# Antibody Mutations at the Interface with RelE Toxin

The target is the RelE toxin of the RelE/RelB toxin-antitoxin system from Alphaproteobacteria.

Target sequence: MHAVIETNAYLSAAKDAGMSDHERTAVVDMIAANPQIGEIMPGCGGARKLRFAKPGKGKSGGYRVISYFAGDDIPVFLLTVFGKGEKVSLSQGERNALAALTKTLRSTL

Starting antibody Fv, with heavy (HC) and light (LC) chains each numbered sequentially: VH: QVQLQESGAGLVKPSETLSLTCGVAGGSFNYQLWSWIRQPPGKGLEWIGEIDIGGDTNYNPSLKSRVTISVDTSKSQFSLKLSSVTAADTAVYYCARLEWTARLSIVFAYWGQGTLVTVSS VL: DIQMTQSPSILSASVGDRVTITCRASQSISRDLAWYQQKPGKAPTLVIYDASRLQSGVPSRFSGTESGTEFTLTISSLQPDDFATYYCQQSYSSSLTFGQGTKLEIK

In silico complex, binder last:
Amino acid sequence: MHAVIETNAYLSAAKDAGMSDHERTAVVDMIAANPQIGEIMPGCGGARKLRFAKPGKGKSGGYRVISYFAGDDIPVFLLTVFGKGEKVSLSQGERNALAALTKTLRSTL
Amino acid sequence: QVQLQESGAGLVKPSETLSLTCGVAGGSFNYQLWSWIRQPPGKGLEWIGEIDIGGDTNYNPSLKSRVTISVDTSKSQFSLKLSSVTAADTAVYYCARLEWTARLSIVFAYWGQGTLVTVSS
Amino acid sequence: DIQMTQSPSILSASVGDRVTITCRASQSISRDLAWYQQKPGKAPTLVIYDASRLQSGVPSRFSGTESGTEFTLTISSLQPDDFATYYCQQSYSSSLTFGQGTKLEIK
């Protein structure tokens, strides 16, 4: 099991999206078991996008969790999340901010 | 809860180097961006630059040639040096911690109390 | 650099008034805008982030809106504690910039 950190930005976004404590735990468990799950987002510093939905629900009704895996010795970071039905449409500024954030998270001495 | 405190000389002679330190207490120093901002008396805010824990910096282009920001992780401190100062560099200097918001913008979430540095002969 | 231009520079108002402060960006900045309140002798404090989201602990009489490159801070019923200087700030570019400030004074 890999360590997972829910960043302050992620926790705020999860609250805004209406994620239950159960849903938050399920996301953490899934990523801890498979830290590289999801697709790398171009231009976002290696951040990944993962669709998360309860089993048996419609394909358009899931959350989009944005995570960052830097390596085996660093926790996976949950950076933000988009709610059910919300389109993930990142501006260039938001892509640049993700790249800066991932760089900051891997900048340990 | 994080607390930031600026320290350093409050009076600097023209052409010399302004030097300040920000002490960080009550929070993790890891995974954060640290910043300096200044405000001339009666005027607006100006971002000076930022540094991550690995020592990588990003500076305001108008100040870049004179600014050095550094970090000392063993002391939980980061610092500002501004060379070749003039009276125009007289300002209240703040240190701050940057945070990313839920929608990935960047804000100055925590500020020190500020310290006035006067540049005078 | 992205310029942030606030208007008005000074706003005189009375307790109970509805006031509006405007910040215009020199280019599109998406919703990467924050508002800060600063009282004399104090550091700024965050009021609004992501253009329209209220910071925890900030009274609900504060709100933010956006239209294109124009951003607005509104105080629906001005209280004595709200007389301060307000700054907008963009984070769309890596060179962070503030508006020049709007001083909100008692009439």
């Amino acid at each position: 099991m890999h360590a997972v950190i829910e960043t302050n930005a992620y926790l705020s976004a999860a609250k805004d999206a209406g994620m239950s404590d159960h849903e938050r735990t399920a996301v953490v468990d899934m990523i801890a078991a498979n830290p590289q799950i999801g697709e790398i987002m171009p231009g976002c510093g290696g951040a990944r996008k993962l669709r998360f939905a309860k089993p048996g629900k419609g394909k358009s009704g899931g959350y989009r969790v944005i995570s960052y895996f830097a390596g085996d010795d660093i926790p996976v970071f949950l950076l933000t999340v988009f709610g059910k039905g919300e389109k993930v449409s990142l501006s260039q500024g938001e892509r640049n901010a993700l790249a800066a954030l991932t760089k900051t998270l891997r900048s340990t001495l | 809860q994080v607390q930031l405190q600026e320290s350093g000389a409050g009076l600097v002679k023209p052409s010399e180097t302004l030097s300040l330190t920000c002490g960080v207490a009550g929070g993790s120093f890891n995974y954060q961006l640290w910043s300096w901002i200044r405000q001339p008396p009666g005027k607006g805010l100006e971002w000076i630059g930022e540094i991550d824990i690995g020592g990588d910096t990003n500076y305001n282009p108008s100040l870049k040639s004179r600014v050095t920001i550094s970090v000392d992780t063993s002391k939980s401190q980061f610092s500002l040096k501004l060379s070749s100062v003039t009276a125009a560099d007289t300002a209240v200097y703040y240190c701050a911690r940057l945070e990313w918001t839920a929608r990935l913008s960047i804000v100055f979430a925590y500020w020190g109390q500020g310290t006035l540095v006067t540049v005078s002969s | 650099d992205i310029q942030m231009t606030q208007s008005p520079s000074i706003l005189s108002a009375s307790v109970g008034d509805r006031v509006t402060i405007t910040c215009r960006a020199s280019q599109s900045i998406s919703r990467d805008l924050a508002w800060y309140q600063q009282k004399p002798g104090k550091a700024p404090t965050l009021v609004i982030y992501d253009a329209s989201r209220l910071q925890s602990g900030v009274p609900s009489r504060f709100s933010g809106t956006e239209s294109g490159t124009e951003f607005t801070l509104t105080i629906s019923s001005l209280q004595p504690d709200d007389f301060a200087t307000y700054y907008c700030q963009q984070s769309y570019s890596s060179s962070l910039t503030f508006g020049q400030g709007t001083k909100l004074e008692i009439k």

All structures and outcomes here are computed predictions, with no confirmation by experiment.

## Round 1

Q: What is the predicted binding outcome of HC Ile53Arg with HC Thr101Ile?

A: A large reduction, so the starting design remains the current lead. HC Ile53 rests against target Ser107, while HC Thr101 only grazes target Ala9. The variant cannot be placed reliably on RelE, leaving the cause open.

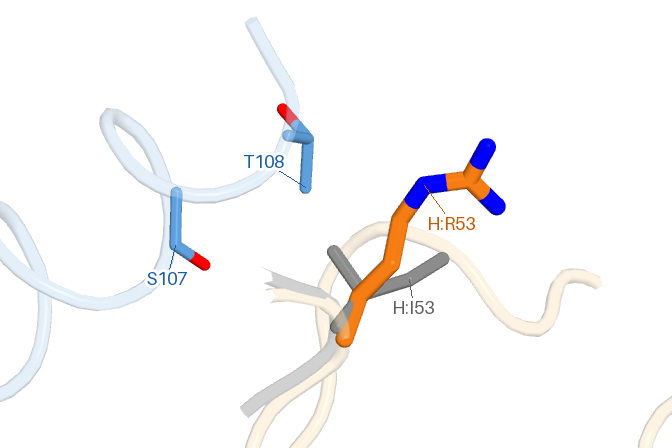
HC Ile53Arg near target Ser107 and Thr108, with the old side chain gray, the new one orange and target residues blue. Throughout, dashed lines are the polar contacts of just the one model drawn; a bond that most other predictions lack is treated as absent in the text.

## Round 2

Q: Do HC Arg103Tyr and LC Tyr49Phe weaken the predicted interaction?

A: Yes, severely. HC Arg103 forms a salt bridge with target Glu86 and a hydrogen bond to the backbone of target Val81, whereas LC Tyr49 hardly reaches target Ser12. No dependable complex emerges, but tyrosine cannot supply arginine's charge, which makes the salt bridge a likely loss.

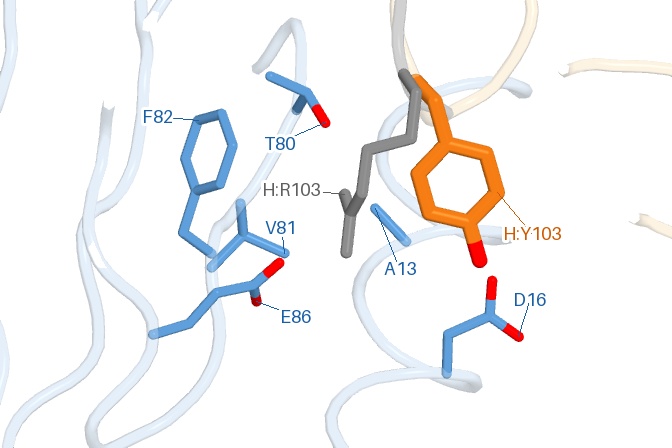
HC Arg103Tyr, laid onto the earlier design's pose, near target Val81, Phe82 and Glu86.

## Round 3

Q: Is the variant with HC Tyr31Phe and HC Asp52Asn predicted to bind worse than the current lead?

A: No, it is better, and both mutations carry forward. HC Phe31 keeps tyrosine's contacts with target Phe77, Leu105 and Thr108. HC Asn52 lies against target Thr104, giving up aspartate's salt bridge to target Lys103 and hydrogen bond to Ser107.

Elsewhere, HC Leu104 gains contact with target Leu90, HC Ile106 meets target Ala97, and LC Asp32 hydrogen-bonds to target Ser91, while HC Thr73 leaves target Leu109. The added packing may outweigh the lost bonds, but neither mutation can be credited alone.

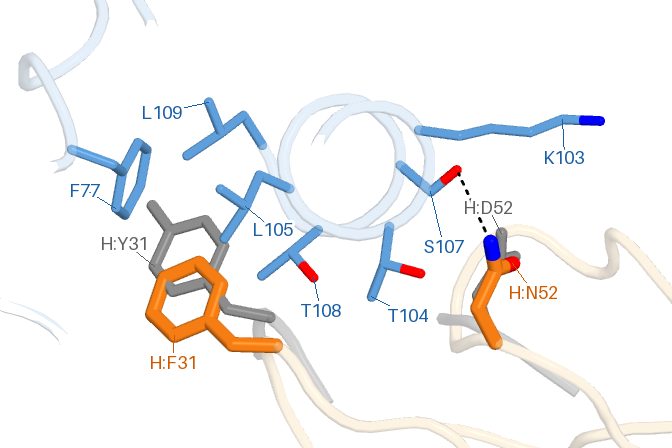
HC Tyr31Phe and Asp52Asn among target Phe77, Lys103, Thr104, Leu105, Ser107 and Thr108.

## Round 4

Q: What is the predicted effect of HC Trp100Tyr and LC Ser30Tyr on binding?

A: Negative, and strongly so. HC Trp100 covers Ala97, Ala100, Leu101 and Thr104 on a target helix and hydrogen-bonds to the Ala97 backbone. LC Ser30 just brushes target Ser91 and Glu94. Tyrosine might fit the helix poorly or crowd the LC site; without a trustworthy pose, we cannot tell which.

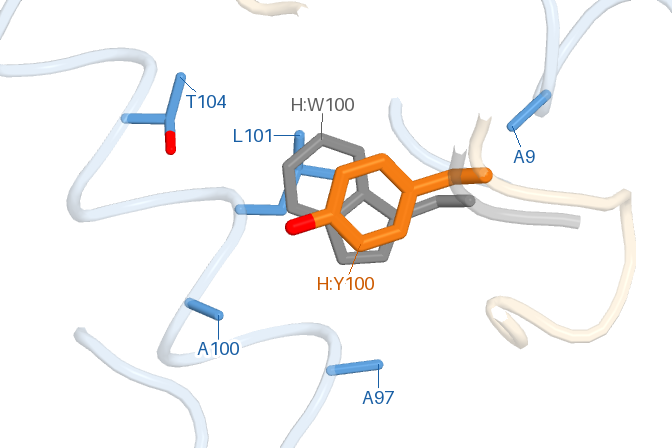
HC Trp100Tyr beside target Ala97, Ala100, Leu101 and Thr104.

## Round 5

Q: Suppose HC Ala102Asp and LC Ser30Gly were present. Would we expect a poorer binder?

A: Yes, a far poorer one, with no convincing pose. HC Ala102 sits against target Ser12 and Ala13, and its backbone hydrogen-bonds to target Thr80. Since LC Ser30 makes little contact, a charged group in alanine's snug site seems the likelier problem, though glycine could also loosen the LC loop.

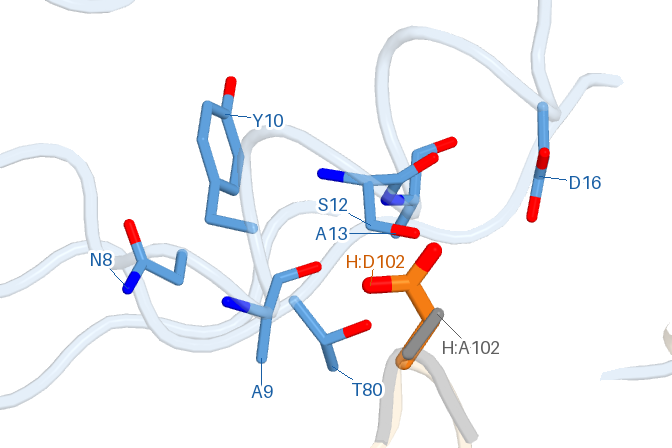
HC Ala102Asp, laid onto the earlier design's pose, near target Ser12, Ala13, Asp16 and Thr80.

## Round 6

Q: What happens to predicted binding with HC Arg103Leu and LC Tyr92Leu?

A: It falls sharply. In the current lead, HC Arg103 leans on target Phe82 and pairs with Glu86, while LC Tyr92 lies over target Ser91 and Gly93. Leucine offers neither a charge nor a flat ring, so both losses may matter, but the variant's placement is too uncertain to say.

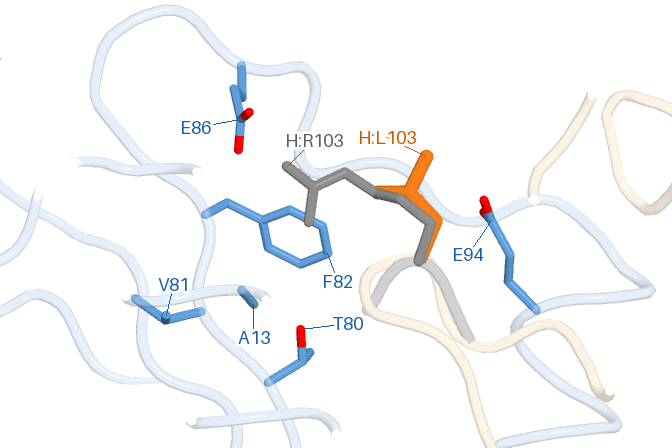
HC Arg103Leu near target Val81, Phe82 and Glu86.

## Round 7

Q: Do HC Trp100Ile and LC Asp32Asn weaken the modelled interaction?

A: No, it is predicted to tighten, and this variant becomes the current lead. HC Ile100 holds on to target Ala97 and Leu101, without tryptophan's hydrogen bond or wider reach. LC Asp32 places a negative charge beside target Glu94; neutral Asn32 hydrogen-bonds to that glutamate in place of target Ser91. Relief of repulsion is a plausible contribution, though the two mutations are not separated.

The pose also shifts. HC Leu33, Ala102 and Leu104 gain contacts with target Ala100, Ala9 and Glu94, respectively. HC Phe31 leaves target Phe77 and Leu105, and HC Asn52 leaves target Thr104.

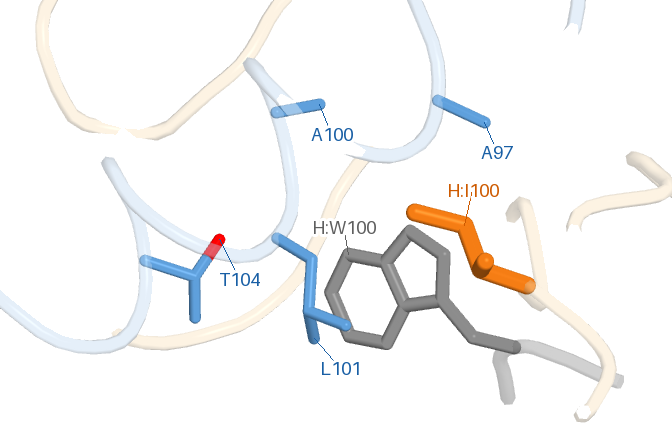
HC Trp100Ile beside target Ala97, Ala100, Leu101 and Thr104.

## Round 8

Q: Does the variant with HC Ile100Pro and LC Ser94Tyr trail the current lead in predicted binding?

A: Yes, by a wide margin. HC Pro100 still touches target Ala97 and Leu101, and LC Tyr94 settles against target Gly93 and Asn96, which serine only skims. These contacts do not explain the drop, although proline could strain the HC CDR3 loop.

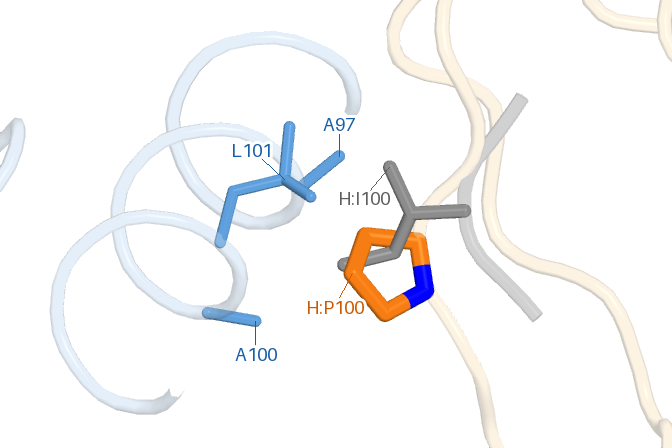
HC Ile100Pro beside target Ala97, Ala100 and Leu101.

## Round 9

Q: Briefly, what is the computed effect of HC Asp56Gln and LC Asn32Tyr on binding?

A: Strongly negative. HC Gln56 loses aspartate's salt bridge to target Lys103, and LC Tyr32 trades the hydrogen bond with target Glu94 for contact with Lys87. The antibody shifts, gaining contacts at target Asn96 and Ala97 but losing others at Ala100, Leu101 and Thr108. The two original polar pairings may help align it along this helix.

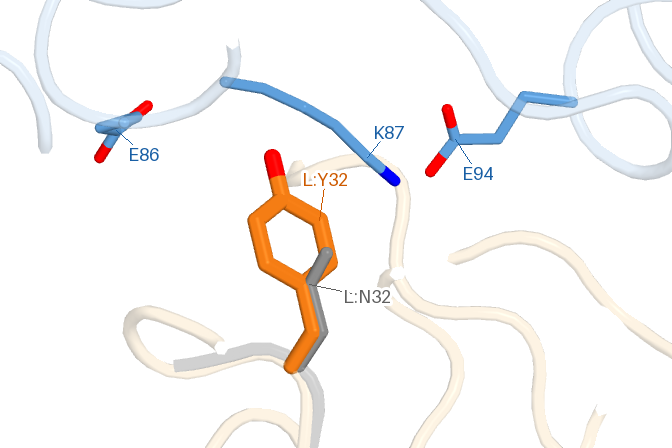
LC Asn32Tyr near target Glu86, Lys87 and Glu94, with the old binder laid onto the new pose.

## Round 10

Q: Suppose we add HC Phe31Tyr and HC Ile100Leu. Is a poorer binder predicted?

A: Yes, a poorer one. HC Tyr31 moves from target Thr108 to Phe77 and Leu105, while HC Leu100 keeps isoleucine's partners. In the shifted pose, HC Asn52 hydrogen-bonds to target Thr104 and LC Arg31 pairs with target Glu94. However, HC Leu33 leaves target Ala100, HC Ala102 leaves target Ala9, and LC Tyr92 loses its backbone hydrogen bond to target Ser91. The gains apparently fail to cover the losses.

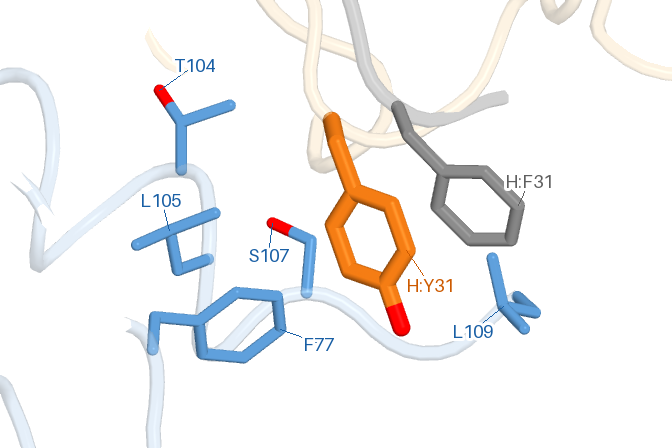
HC Phe31Tyr near target Phe77, Thr104 and Leu105, with the old binder laid onto the new pose.

## Round 11

Q: What binding outcome is predicted for HC Ala102Ser with HC Leu104Lys?

A: A large reduction, with no reliable complex. HC Ala102 contacts target Ala9 and Thr80, and HC Leu104 nestles among target Thr80, Leu90, Glu94 and Leu98. Serine is a modest change, so the stronger suspect is lysine's charge entering a partly hydrophobic pocket, even with a glutamate nearby.

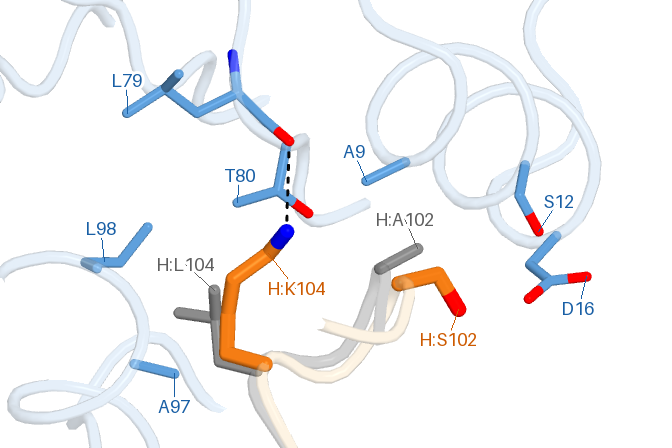
HC Leu104Lys and Ala102Ser among target Ala9, Thr80, Ala97 and Leu98.

## Round 12

Q: Are HC Phe31Gly and HC Ile100Leu expected to weaken the interaction?

A: Yes, greatly. Without a side chain, HC Gly31 scarcely reaches target Thr108, while HC Leu100 again contacts target Ala97 and Leu101. Round 10 has the same leucine and suffers less, which suggests that a ring at HC position 31 provides support that glycine cannot.

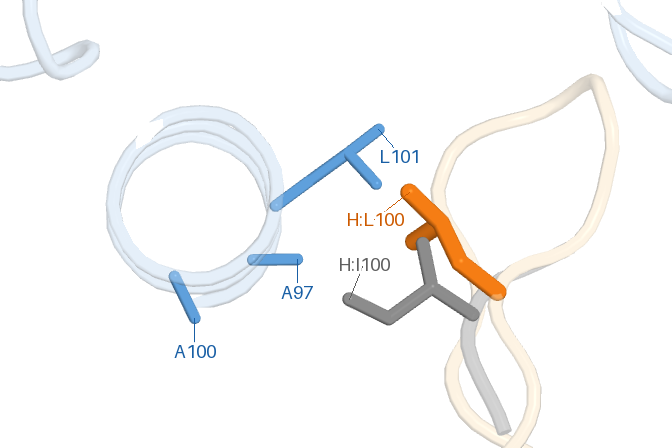
HC Ile100Leu beside target Ala97, Ala100 and Leu101.

## Round 13

Q: With HC Phe31Tyr and HC Ala102Ser, is predicted binding worse than in the current lead?

A: No, it is about equivalent, and the lead is unchanged. HC Tyr31 touches target Ser107 as well as Thr108. HC Ser102 preserves the contact with target Ala9 and the backbone hydrogen bond to Thr80, and LC Arg53 adds packing against target Asp16. This tolerance points toward HC Ile100Leu as the liability in round 10, and HC Leu104Lys in round 11.

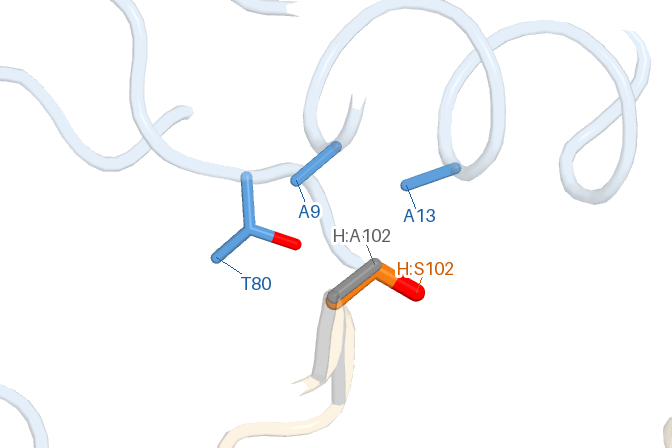
HC Ala102Ser near target Ala9, Ala13 and Thr80.

## Round 14

Q: What effect are HC Arg103Leu and LC Ser30Met predicted to have on binding?

A: Negative. HC Leu103 rests on target Phe82 and Lys87 but forfeits the salt bridge to Glu86, and HC Leu104 also picks up target Phe82. LC Met30, like serine, merely grazes target Lys87. Extra packing seems an inadequate substitute for the charge pair.

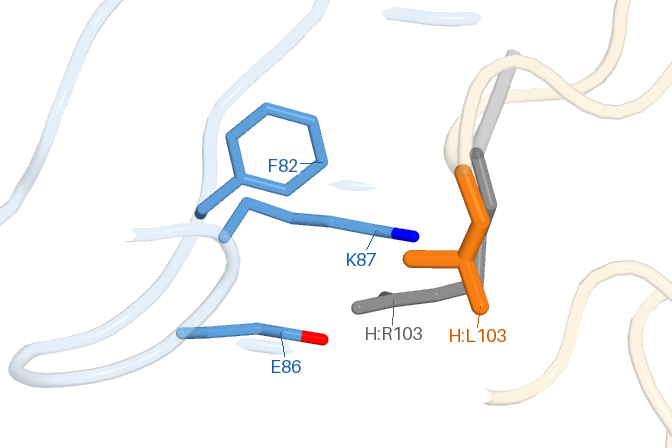
HC Arg103Leu near target Phe82, Glu86 and Lys87.

## Round 15

Q: Suppose the antibody carried HC Arg103Lys and LC Asn32Arg. Would it be modelled as a poorer binder?

A: Yes, a much poorer one. HC Lys103 retains the salt bridge to target Glu86. LC Arg32 forms one with target Glu94, but also brings positive charge close to target Lys87. The pose shifts, breaking the salt bridge from HC Asp56 to target Lys103 and parting LC Tyr92 from target Ser91. A new charge pair may not repay such disruption, though either mutation could be responsible.

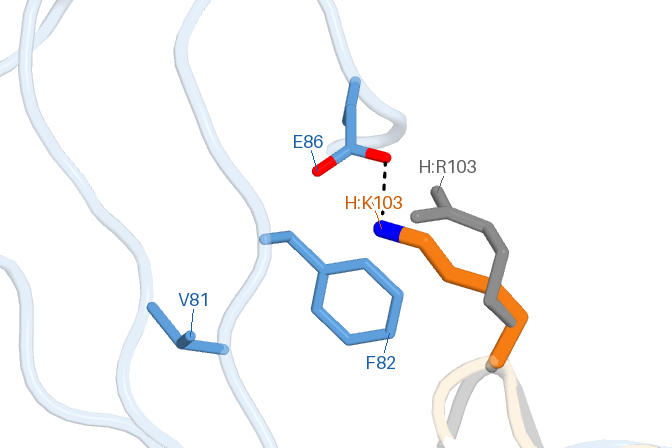
HC Arg103Lys near target Val81, Phe82 and Glu86.

## Round 16

Q: What is the computed binding outcome of HC Leu104Thr with LC Ser94Asn?

A: A steep reduction, and no credible pose results. LC Ser94 only skirts target Gln92, Gly93 and Asn96, whereas HC Leu104 reaches in to target Leu90 and Leu98. Threonine is shorter and more polar, so it probably leaves that pocket underfilled.

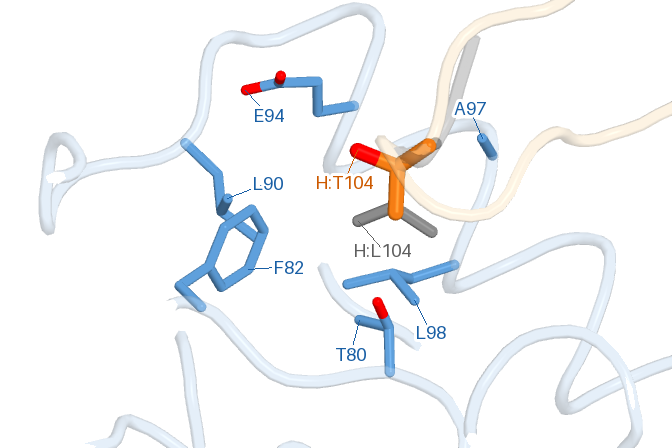
HC Leu104Thr among target Thr80, Leu90, Glu94 and Leu98.

## Round 17

Q: Do HC Asn52Ser and HC Ile53Val weaken the predicted interaction?

A: No, it is essentially unaffected, and the current lead stays. HC position 52 exchanges a faint touch on target Lys103 for one on Thr104, and HC position 53 loses its marginal contact with target Ser107. HC Leu104 gains contact with target Phe82. Both mutated positions appear peripheral enough to accept smaller side chains.

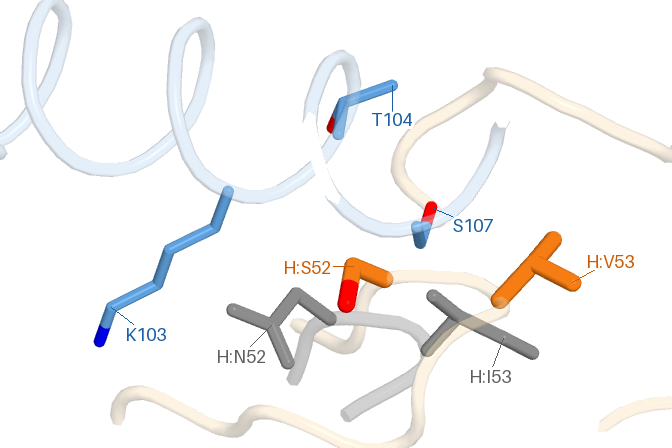
HC Asn52Ser and Ile53Val near target Lys103, Thr104 and Ser107.

## Round 18

Q: Is the variant with HC Ala102Asp and HC Leu104Lys expected to bind worse than the current lead?

A: Yes, far worse, and its position on RelE is unresolved. Charges replace both the alanine against target Ala9 and the leucine against target Leu90 and Leu98. As in rounds 5 and 11, the likely cost is stripping water from charged groups in closely packed sites.

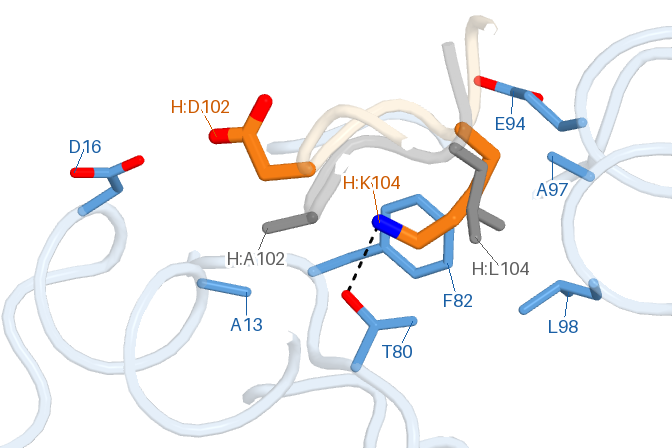
HC Leu104Lys and Ala102Asp among target Ala13, Asp16, Thr80, Glu94 and Leu98.

## What RelE wants from a binder

The best design overall is the lead from round 7, carrying HC Tyr31Phe, HC Asp52Asn, HC Trp100Ile and LC Asp32Asn. It is predicted to bind far better than the start, and its interface is modelled with confidence.

Final sequence: VH: QVQLQESGAGLVKPSETLSLTCGVAGGSFNFQLWSWIRQPPGKGLEWIGEINIGGDTNYNPSLKSRVTISVDTSKSQFSLKLSSVTAADTAVYYCARLEITARLSIVFAYWGQGTLVTVSS VL: DIQMTQSPSILSASVGDRVTITCRASQSISRNLAWYQQKPGKAPTLVIYDASRLQSGVPSRFSGTESGTEFTLTISSLQPDDFATYYCQQSYSSSLTFGQGTKLEIK

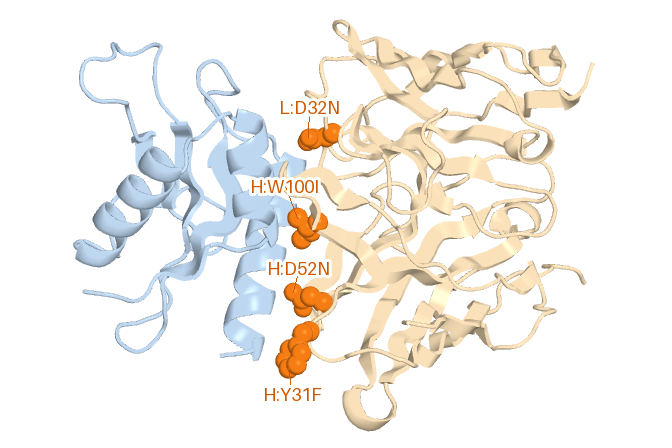
The whole final complex, with the target pale blue, the binder pale orange and side chains that differ from the start as orange spheres.

The predictions favor an interface centered on HC CDR3. It calls for isoleucine at HC position 100 against target Ala97 and Leu101, a small neutral residue at HC position 102 beside target Ala9 and Thr80, arginine at HC position 103 for target Glu86, and leucine at HC position 104 against target Leu90 and Leu98. HC Ile106, HC Leu33 and an aromatic ring at HC position 31 extend the packing along the target helix at Ala97, Ala100 and Thr108, respectively.

Around this core, the favored design matches polar partners: HC Asp56 with target Lys103, LC Arg53 with target Asp16, and compact, neutral LC Asn32 with target Glu94. LC Tyr92 adds backbone hydrogen bonds to target Ser91 and Gly93.

The predictions disfavor aspartate at HC position 102, polar or charged residues at HC position 104, loss of charge at HC positions 56 and 103, glycine at HC position 31, proline or even leucine at HC position 100, and bulky residues at LC position 32. Because the mutations come in pairs, each of these single-position preferences remains an inference.